# Antibody Fv design against a Chloroflexota blue copper protein

The target is a blue (type 1) copper domain-containing protein from Chloroflexota, possibly a single domain of it.

Target sequence: MQEVSTDISRFTFEILDVPIGTTVTWTNRDGAPHTTTSGKPPNHTTGVWASGTLNLGDTFSITLDTAGEYSYFCEIHPGMTAKITVSGGG

Starting Fv, with heavy (H:) and light (L:) chains each numbered sequentially: VH: QVQLVQSGSELKKPGASVKVSCKASGYTFTKYVINWVRQAPGQGLEWMGWIIAKYDEPTYAQGFTGRFVFSLDTSVSTAYLQISSLKAEDTAVYYCARELIRRSSSGITSFGLDVWGQGTTVTVSS VL: DIQMTQSPSTLSASVGDRVTITCRASQSVRDKLAWYQQKPGKAPKLLIYKASSLQSGVPSRFSGSGSGTEFTLTISSLQPDDFATYYCQQTLVDPETFGQGTKLEIK

Predicted starting complex, target first:
């Protein structure tokens, strides 16, 4: 099982490319609160994950077992957007 | 040319307020983060916090969560620091500085505080 | 908060010397570290970001190294213009704390 740590910093998410089965862990490095929520702003959530509010130092993890592209955003700051590409399986 | 030009030095009495301006030129103001840094006489640099133009949202270090307010006016590419209820211990040079944050395949990179204002000395004495 | 401790607090050196200034973090900041130079009465000037990346316009005699909790700034051959105070800053997590400074003086 591969694990990837990713920061939320300066109101910015990382763009990730990971293999199937990767556990991704976000850490909030900002004093401001954020979420990591699969989907697109302002409210098109997909339900694959939703962290809820992450305060400074809080973390959230999910394991992604299905190949595809997963858009995600911060529900508090909808202009914060990124993507995880999960590759493999074929 | 890229620059941040701050307003002039201020002499104030305890209890007054001051508003320091920081005008940007030569770059796209909203693509950078503005940090505020304090330097008391004879002391080192102290990070006060920052403000993101894209979200008009300030973040303060713990010692600066009360009487200190960061703001922006993007129409004139200017950041502001307001200090209310001034105390003698607020005597310092106050700097604004810009910061570029980029994301890449290797993560999120801060390019540091690459351009600084010239500093504004605030002196608080009775 | 991450504490940033520089050593030495004051360093005396001669033109031509190789100078090393150390910055230690109380917990890992990975490579999220910047170095600044400040002369009296002037604003700081960025030298290094991301621990080892040289800022544009900074002379190549300056270099940075380290990761995690231990970082160094090296000046390979000291010049008269290099006498100043040097600060490190961690840029991983809020608050983005500075070290206390290292004053580099002429011997």
């Amino acid at each position: 099982m591969q694990e990837v740590s990713t920061d939320i910093s300066r109101f910015t998410f990382e763009i990730l490319d990971v293999p199937i089965g990767t556990t991704v862990t976000w850490t909030n490095r900002d004093g401001a609160p954020h979420t990591t929520t699969s989907g697109k702003p302002p409210n098109h959530t997909t339900g694959v994950w939703a962290s809820g509010t992450l305060n400074l130092g809080d973390t959230f993890s999910i394991t992604l077992d299905t190949a595809g592209e997963y858009s995600y955003f911060c529900e508090i700051h909808p202009g914060m957007t990124a993507k995880i590409t999960v590759s493999g399986g074929g | 040319q890229v620059q941040l030009v701050q307003s002039g030095s201020e002499l104030k009495k305890p209890g007054a307020s001051v508003k320091v301006s920081c005008k940007a030129s030569g770059y796209t103001f909203t693509k950078y983060v503005i940090n505020w840094v304090r330097q008391a006489p004879g002391q080192g640099l102290e990070w006060m916090g920052w403000i993101i133009a894209k979200y008009d949202e300030p973040t303060y270090a713990q010692g600066f969560t009360g009487r200190f307010v960061f703001s922006l006016d993007t129409s004139v590419s200017t950041a502001y620091l307001q200090i209310s209820s001034l105390k003698a211990e607020d005597t310092a040079v106050y700097y604004c500085a810009r910061e570029l944050i980029r994301r890449s395949s290797s993560g999120i990179t801060s390019f540091g505080l690459d351009v600084w204002g010239q500093g504004t000395t605030v002196t608080v004495s009775s | 908060d991450i504490q940033m401790t520089q050593s030495p607090s004051t360093l005396s050196a001669s033109v031509g010397d190789r100078v090393t200034i150390t910055c230690r973090a109380s917990q890992s900041v990975r490579d999220k570290l910047a170095w600044y130079q400040q002369k009296p009465g002037k604003a700081p000037k960025l030298l290094i970001y991301k621990a080892s990346s040289l800022q544009s316009g900074v002379p190549s005699r300056f270099s940075g190294s380290g990761s995690g909790t231990e970082f160094t700034l090296t000046i390979s051959s000291l010049q008269p213009d290099d006498f100043a105070t040097y600060y490190c800053q961690q840029t991983l997590v809020d608050p983005e704390t500075f070290g206390q400074g290292t004053k580099l003086e002429i011997k």

Nothing here was measured in a lab: the structures and the effect of each swap are both a computer model's predictions.

## 1. H:isoleucine 101 to tyrosine

H:Ile101, in CDR-H3, packs against the target's Arg10. With tyrosine in its place, the model finds the variant about as likely to bind, and the starting sequence remains the working design.

The ring still lies against Arg10, and the tyrosine adds a hydrogen bond to that residue's backbone. L:Thr91 also bonds to Arg10 through its own backbone, but L:Asp94 loses its salt bridge there and L:Glu96 its packing. The gains and losses around the arginine may simply cancel.

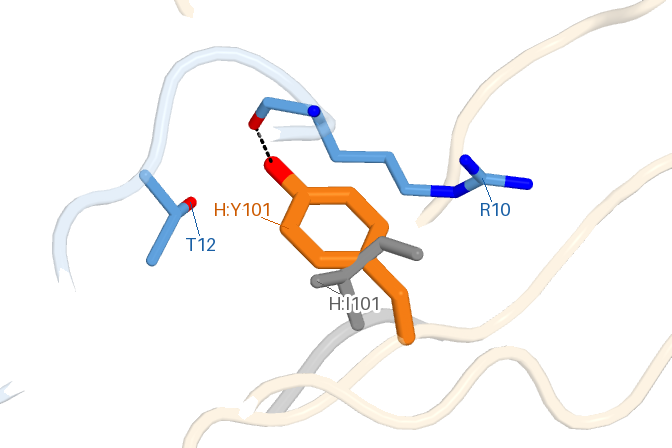
H:isoleucine 101 to tyrosine near Arg10 and Thr12, with the old side chain gray, the new one orange and target residues blue. Dashes in these pictures mark polar contacts in a single prediction; the discussion ignores those that don't recur across predictions.

## 2. H:tyrosine 55 to aspartate

H:Tyr55, in CDR-H2, rests on the target's Phe11, His77, Gly79 and Met80, and hydrogen-bonds to the backbone of the last two. Aspartate makes binding less likely, by the model, and is not kept.

The short side chain only grazes Phe11 and the target loop from His77 to Gly79. Tyrosine probably suits this spot because its ring covers a fairly nonpolar surface while its hydroxyl can reach the backbone. Aspartate has neither the area nor the reach.

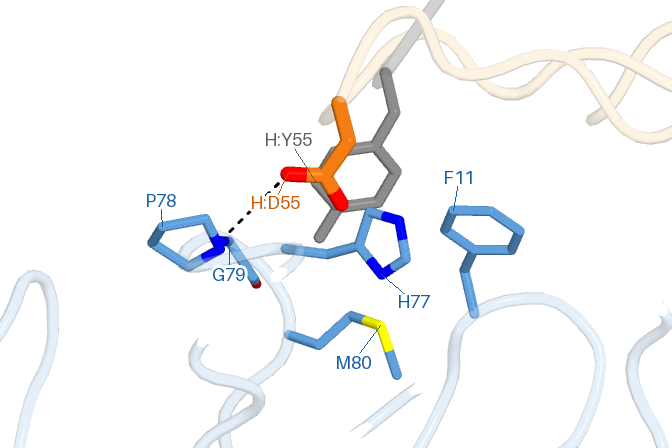
H:tyrosine 55 to aspartate beside the target's Phe11, His77, Pro78, Gly79 and Met80.

## 3. L:leucine 92 to glutamine

L:Leu92, in CDR-L3, leans on the target's Arg29. The swap leaves the predicted chance of binding about where it was, so leucine stays.

Glutamine gives up Arg29 and hydrogen-bonds to the target's Asp7. Elsewhere, H:Trp50 loses contact with target Asp30 and L:Asp94 loses its salt bridge to Arg10, while L:Arg30 is no longer close to the like charge of Arg29. A neutral polar group seems acceptable here, without offering a net gain.

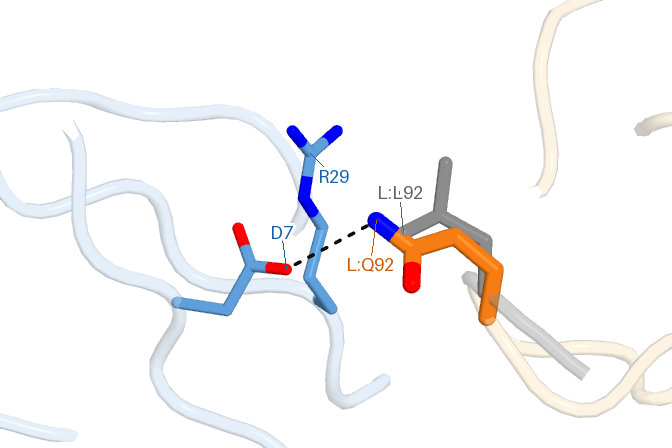
L:leucine 92 to glutamine with the target's Asp7 and Arg29.

## 4. L:valine 93 to alanine

The next residue, L:Val93, also packs against the target's Arg29. By the model, the alanine variant is more likely to bind, and it becomes the working design.

Alanine keeps the same contact, so the contacts do not explain the gain. One possibility is that a small, unbranched side chain lets CDR-L3 settle more easily beside Arg29, whose backbone pairs with that of L:Asp94.

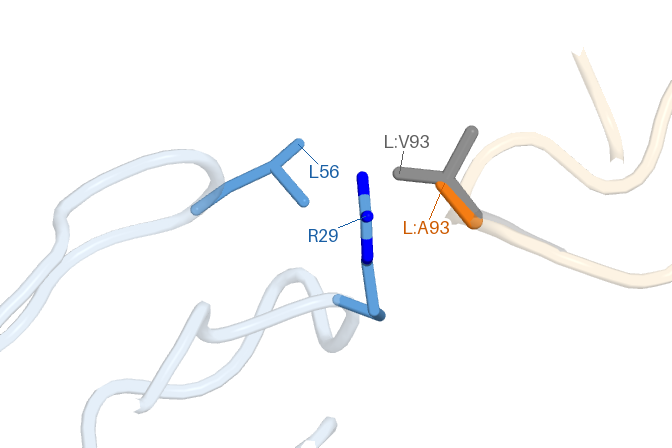
L:valine 93 to alanine near the target's Arg29 and Leu56.

## 5. H:serine 105 to proline

H:Ser105 lies in CDR-H3 and has no lasting contact with the target. Binding is predicted to be neither more nor less likely with proline, and the working design is unchanged.

Proline does not engage the target either. It restricts the backbone, but this part of the loop appears to accept the restriction without benefiting from it.

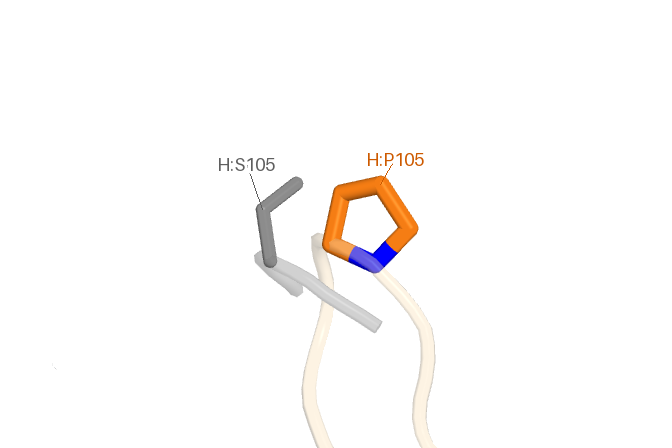
H:serine 105 to proline, with no target residue near enough to draw.

## 6. H:tyrosine 55 to aspartate

This swap now comes on the background carrying L:Ala93, where H:Tyr55 still covers the target's Phe11, His77, Gly79 and Met80 and bonds to the backbone. The model again rates the variant less likely to bind, and tyrosine is retained.

Aspartate merely brushes Phe11. Its neighbors loosen too: H:Glu57 stops packing against His77, and H:Thr59 comes away from target Gly31. This suggests that the tyrosine helps seat the rest of CDR-H2 as well as making its own contacts.

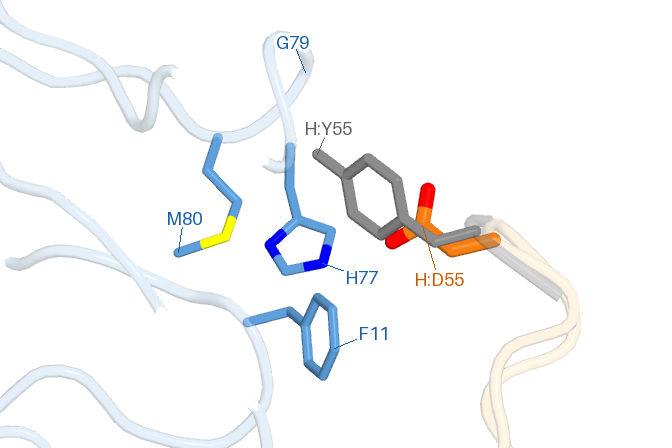
H:tyrosine 55 to aspartate against the target's Phe11, His77, Gly79 and Met80.

## 7. H:glutamate 57 to aspartate and H:isoleucine 101 to proline

H:Glu57, in CDR-H2, touches the target's Phe11 and His77 and hydrogen-bonds to the histidine, while H:Ile101 packs against Arg10. Together the swaps lower the modelled likelihood of binding, and neither is carried forward.

H:Asp57 keeps the Phe11 contact and the hydrogen bond but no longer packs against His77. H:Pro101 still touches Arg10. The cost could come from the shorter acid, from proline constraining CDR-H3, or from both, and this variant cannot separate them.

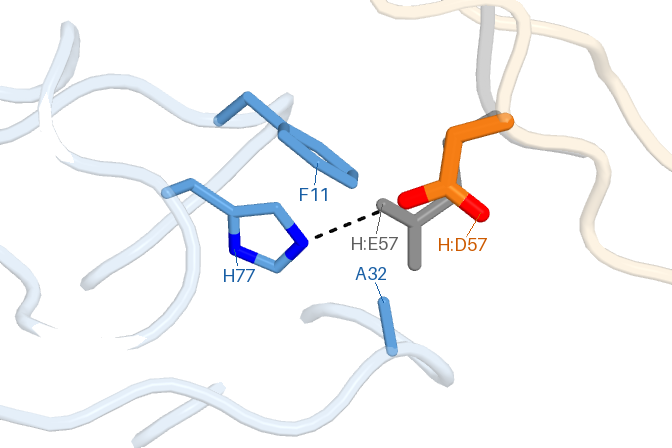
H:glutamate 57 to aspartate, one of the paired swaps, near the target's Phe11, Ala32 and His77.

## 8. H:arginine 103 to glycine

H:Arg103, in CDR-H3, lies across the target's Thr12 and Ile15 and hydrogen-bonds to the backbone of Phe13 and Thr81. With glycine the Fv is less likely to bind, by the model, so arginine stays.

Glycine makes only glancing contact with Thr12 and Phe13, and new packing between H:Ile108 and target Ser9 does not compensate. Arginine probably works here because its long stem supplies packing and its tip donates hydrogen bonds to backbone carbonyls. Glycine may also leave the loop too flexible.

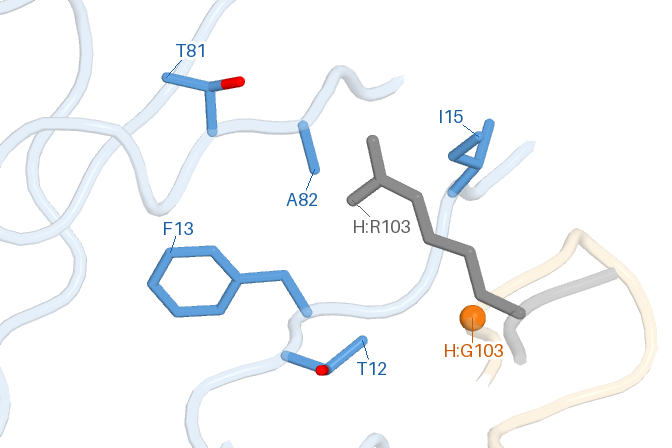
H:arginine 103 to glycine with the target's Thr12, Phe13, Ile15, Thr81 and Ala82.

## 9. H:glutamate 57 to glutamine

Here H:Glu57, which contacts the target's Phe11 and bonds to His77, changes alone. The model sees no real difference in the chance of binding, and glutamate remains.

Glutamine holds on to Phe11 but loses both the packing and the hydrogen bond with His77. Neither that contact nor the negative charge seems essential. This points toward the proline as the trouble in variant 7, although neither swap in that pair was tested alone.

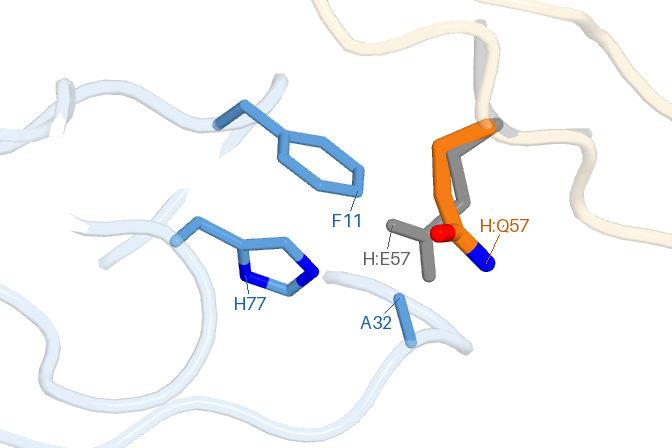
H:glutamate 57 to glutamine near the target's Phe11, Ala32 and His77.

## 10. L:glutamate 96 to leucine

L:Glu96, in CDR-L3, packs against the target's Arg10 and forms a salt bridge with it. Leucine raises the predicted likelihood of binding and joins L:Ala93 in the working design.

The packing survives and the salt bridge goes. Arg10 already has acidic partners in H:Glu99 and L:Asp94, so a further carboxylate may cost more to strip of water than it returns. Leucine can sit against the arginine without that penalty.

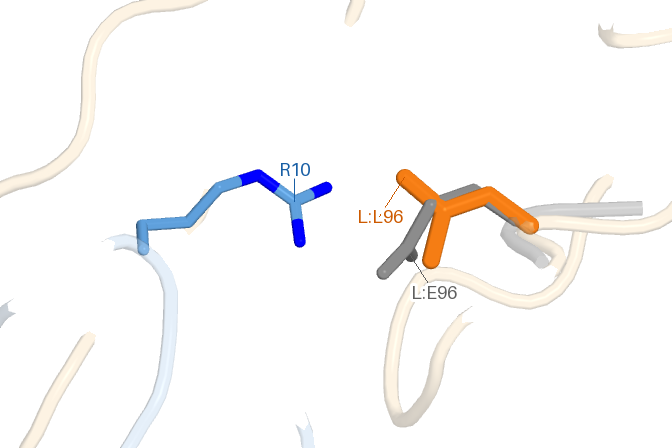
L:glutamate 96 to leucine beside the target's Arg10.

## 11. H:serine 105 to proline

With L:Leu96 in place, H:Ser105 still has no steady hold on the target. The proline variant comes out about as likely to bind in the model, and is set aside.

As before, the proline stays clear of the target. The same result on both backgrounds suggests that this position has little influence on the interface.

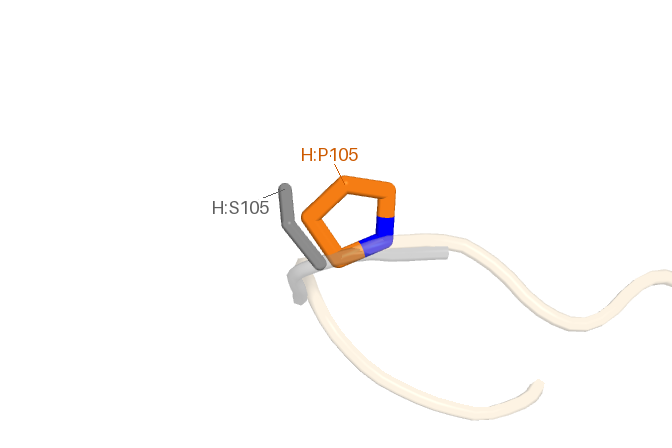
H:serine 105 to proline, with no target residue within drawing range.

## 12. H:isoleucine 108 to lysine

H:Ile108, in CDR-H3, packs along the target's Thr12, Phe13 and Glu14. The predicted chance of binding falls with lysine, and the swap is dropped.

Lysine finds no stable contact, not even a salt bridge to Glu14. L:Leu92 gains packing with target Asp7 and a backbone hydrogen bond to Ser9, while H:Trp50 leaves Asp30 and H:Tyr55 stops packing against Gly79 and Met80. A plausible reading is that the long, charged side chain prefers solvent, and nothing replaces the loop's lost hold near Thr12.

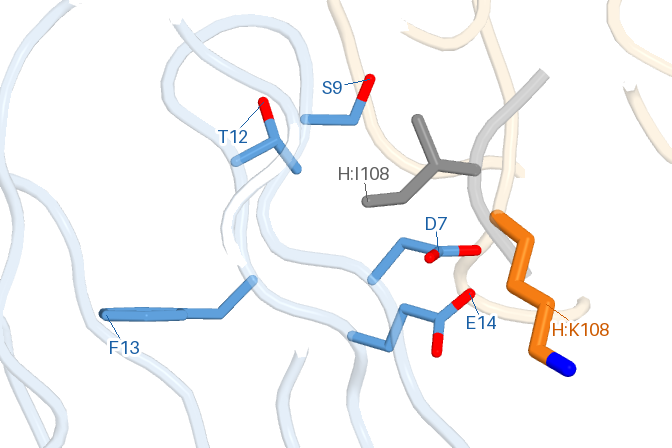
H:isoleucine 108 to lysine with the target's Asp7, Ser9, Thr12, Phe13 and Glu14.

## 13. H:valine 33 to glycine

H:Val33, in CDR-H1, only just reaches the target's Arg10. The glycine variant is more likely to bind, by the model, and takes over as the working design.

Glycine has no persistent target contact. L:Leu92 gains the backbone bond to Ser9, H:Trp50 loses Asp30, and H:Tyr55 loses its packing with Gly79 and Met80. These shifts also appear in variant 12, which went the other way, so they do not explain the gain. Removing the valine may make room around Arg10 or for the neighboring binder loops.

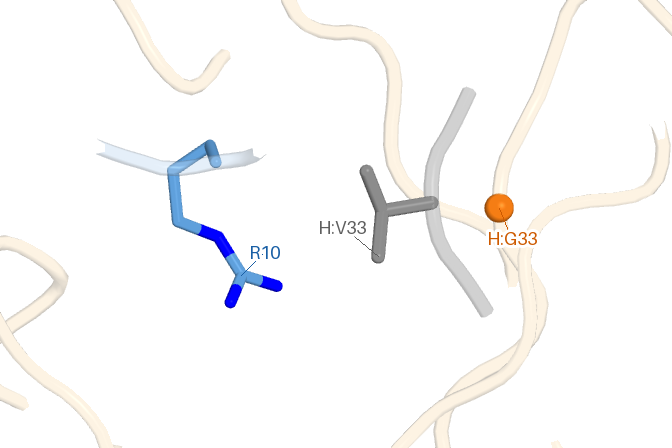
H:valine 33 to glycine near the target's Arg10.

## 14. H:isoleucine 108 to serine and H:threonine 109 to serine

In the working design, H:Ile108 packs against the target's Thr12 and Glu14, and H:Thr109 has no steady contact. The model judges the double swap more likely to bind, and both serines are carried forward.

H:Ser108 only skims the target's Ser9 and Thr12 to Glu14. H:Ser109 now packs against Thr12 and hydrogen-bonds to it through its own backbone, while H:Arg103 gives up its Thr12 contact. Smaller side chains may let the loop approach differently, supplying a replacement contact that the lysine variant lacked. Neither serine can be credited alone.

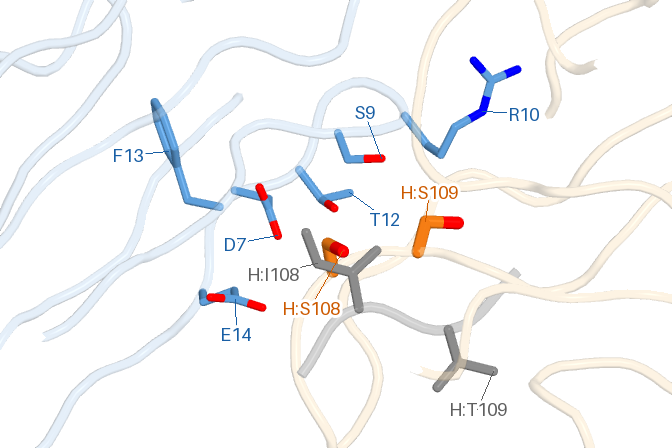
H:isoleucine 108 to serine and H:threonine 109 to serine with the target's Asp7, Ser9, Arg10 and Thr12 to Glu14.

## 15. H:asparagine 35 to arginine

H:Asn35, in CDR-H1, makes marginal contact with the target's Arg10. Arginine makes binding far less likely, by the model, and the working design stands.

The model cannot place this variant on the target with confidence, so there are no new contacts to interpret. A bulky positive side chain would probably crowd and repel Arg10. It could also disturb the nearby junction of the heavy and light domains.

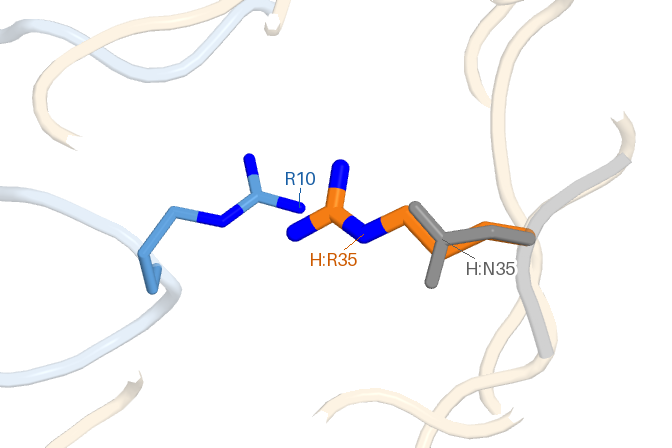
H:asparagine 35 to arginine near the target's Arg10, with the variant laid onto the earlier design's pose.

## 16. L:leucine 92 to glutamate

L:Leu92 now packs against both Asp7 and Arg29 of the target, and its backbone hydrogen-bonds to Ser9. Glutamate leaves the Fv less likely to bind in the prediction, so leucine is kept.

The acid forms a salt bridge with Arg29 but sits close to the like charge of Asp7. H:Tyr55 regains Met80 and H:Glu57 regains Phe11, yet H:Ser109 loses its bond to Thr12, L:Arg30 its salt bridge to Glu14, and L:Leu96 its packing with Arg10. Since neutral glutamine was tolerated on the starting background, the likely problem is a negative charge beside Asp7.

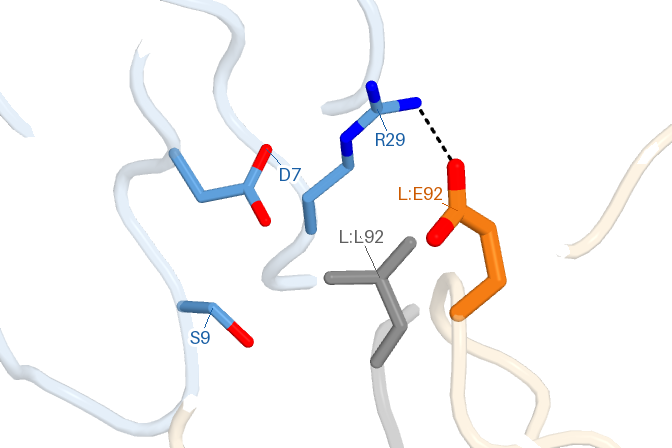
L:leucine 92 to glutamate with the target's Asp7, Ser9 and Arg29.

## The resulting design

The best design overall is variant 14, which carries H:Gly33, H:Ser108, H:Ser109, L:Ala93 and L:Leu96. By the model it is far more likely to bind than the starting Fv, and its interface is predicted with confidence.

Final sequence: VH: QVQLVQSGSELKKPGASVKVSCKASGYTFTKYGINWVRQAPGQGLEWMGWIIAKYDEPTYAQGFTGRFVFSLDTSVSTAYLQISSLKAEDTAVYYCARELIRRSSSGSSSFGLDVWGQGTTVTVSS VL: DIQMTQSPSTLSASVGDRVTITCRASQSVRDKLAWYQQKPGKAPKLLIYKASSLQSGVPSRFSGSGSGTEFTLTISSLQPDDFATYYCQQTLADPLTFGQGTKLEIK

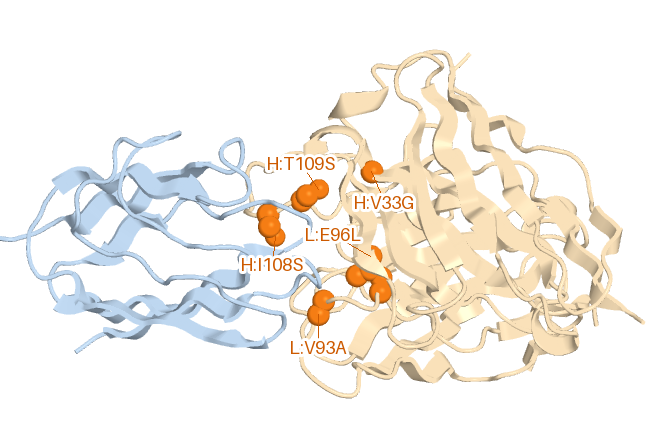
The whole final complex, with the target pale blue, the binder pale orange and side chains that differ from the start shown as orange spheres.

## What this target wants from a binder

The predictions favor an interface built around the target's Arg10 and Phe11. Arg10 takes salt bridges from H:Glu99 and L:Asp94 and packing from H:Trp50 and L:Leu96, where leucine is preferred to another acid. Phe11 is covered by H:Trp50, H:Ile52 and H:Tyr55. That tyrosine also reaches His77 and the Gly79 backbone, which supports keeping a large aromatic side chain with a hydrogen-bonding tip. H:Glu57 is more forgiving and accepts glutamine.

Along the target's Thr12 to Ile15, the model favors the long, hydrogen-bonding H:Arg103, which extends to the Thr81 backbone, and the pair H:Ser108 and H:Ser109. On the light-chain side, L:Arg30 pairs with target Asp7 and Glu14, L:Asp94 bonds to the backbone of Arg29 and Gly31, and an uncharged residue such as L:Leu92 fits between Asp7 and Arg29. Small residues, as in H:Gly33 and L:Ala93, are favored even though they add no contacts of their own.

The predictions argue most strongly against arginine in place of H:Asn35, next to Arg10. They also disfavor trading H:Tyr55 for a short acid, removing the H:Arg103 side chain, putting lysine at H:108 or an acid at L:92, and combining H:Asp57 with H:Pro101. A salt bridge alone is a poor guide on this surface: one variant that removes a bridge is predicted to be more likely to bind, and one that places a new bridge beside a like charge less so.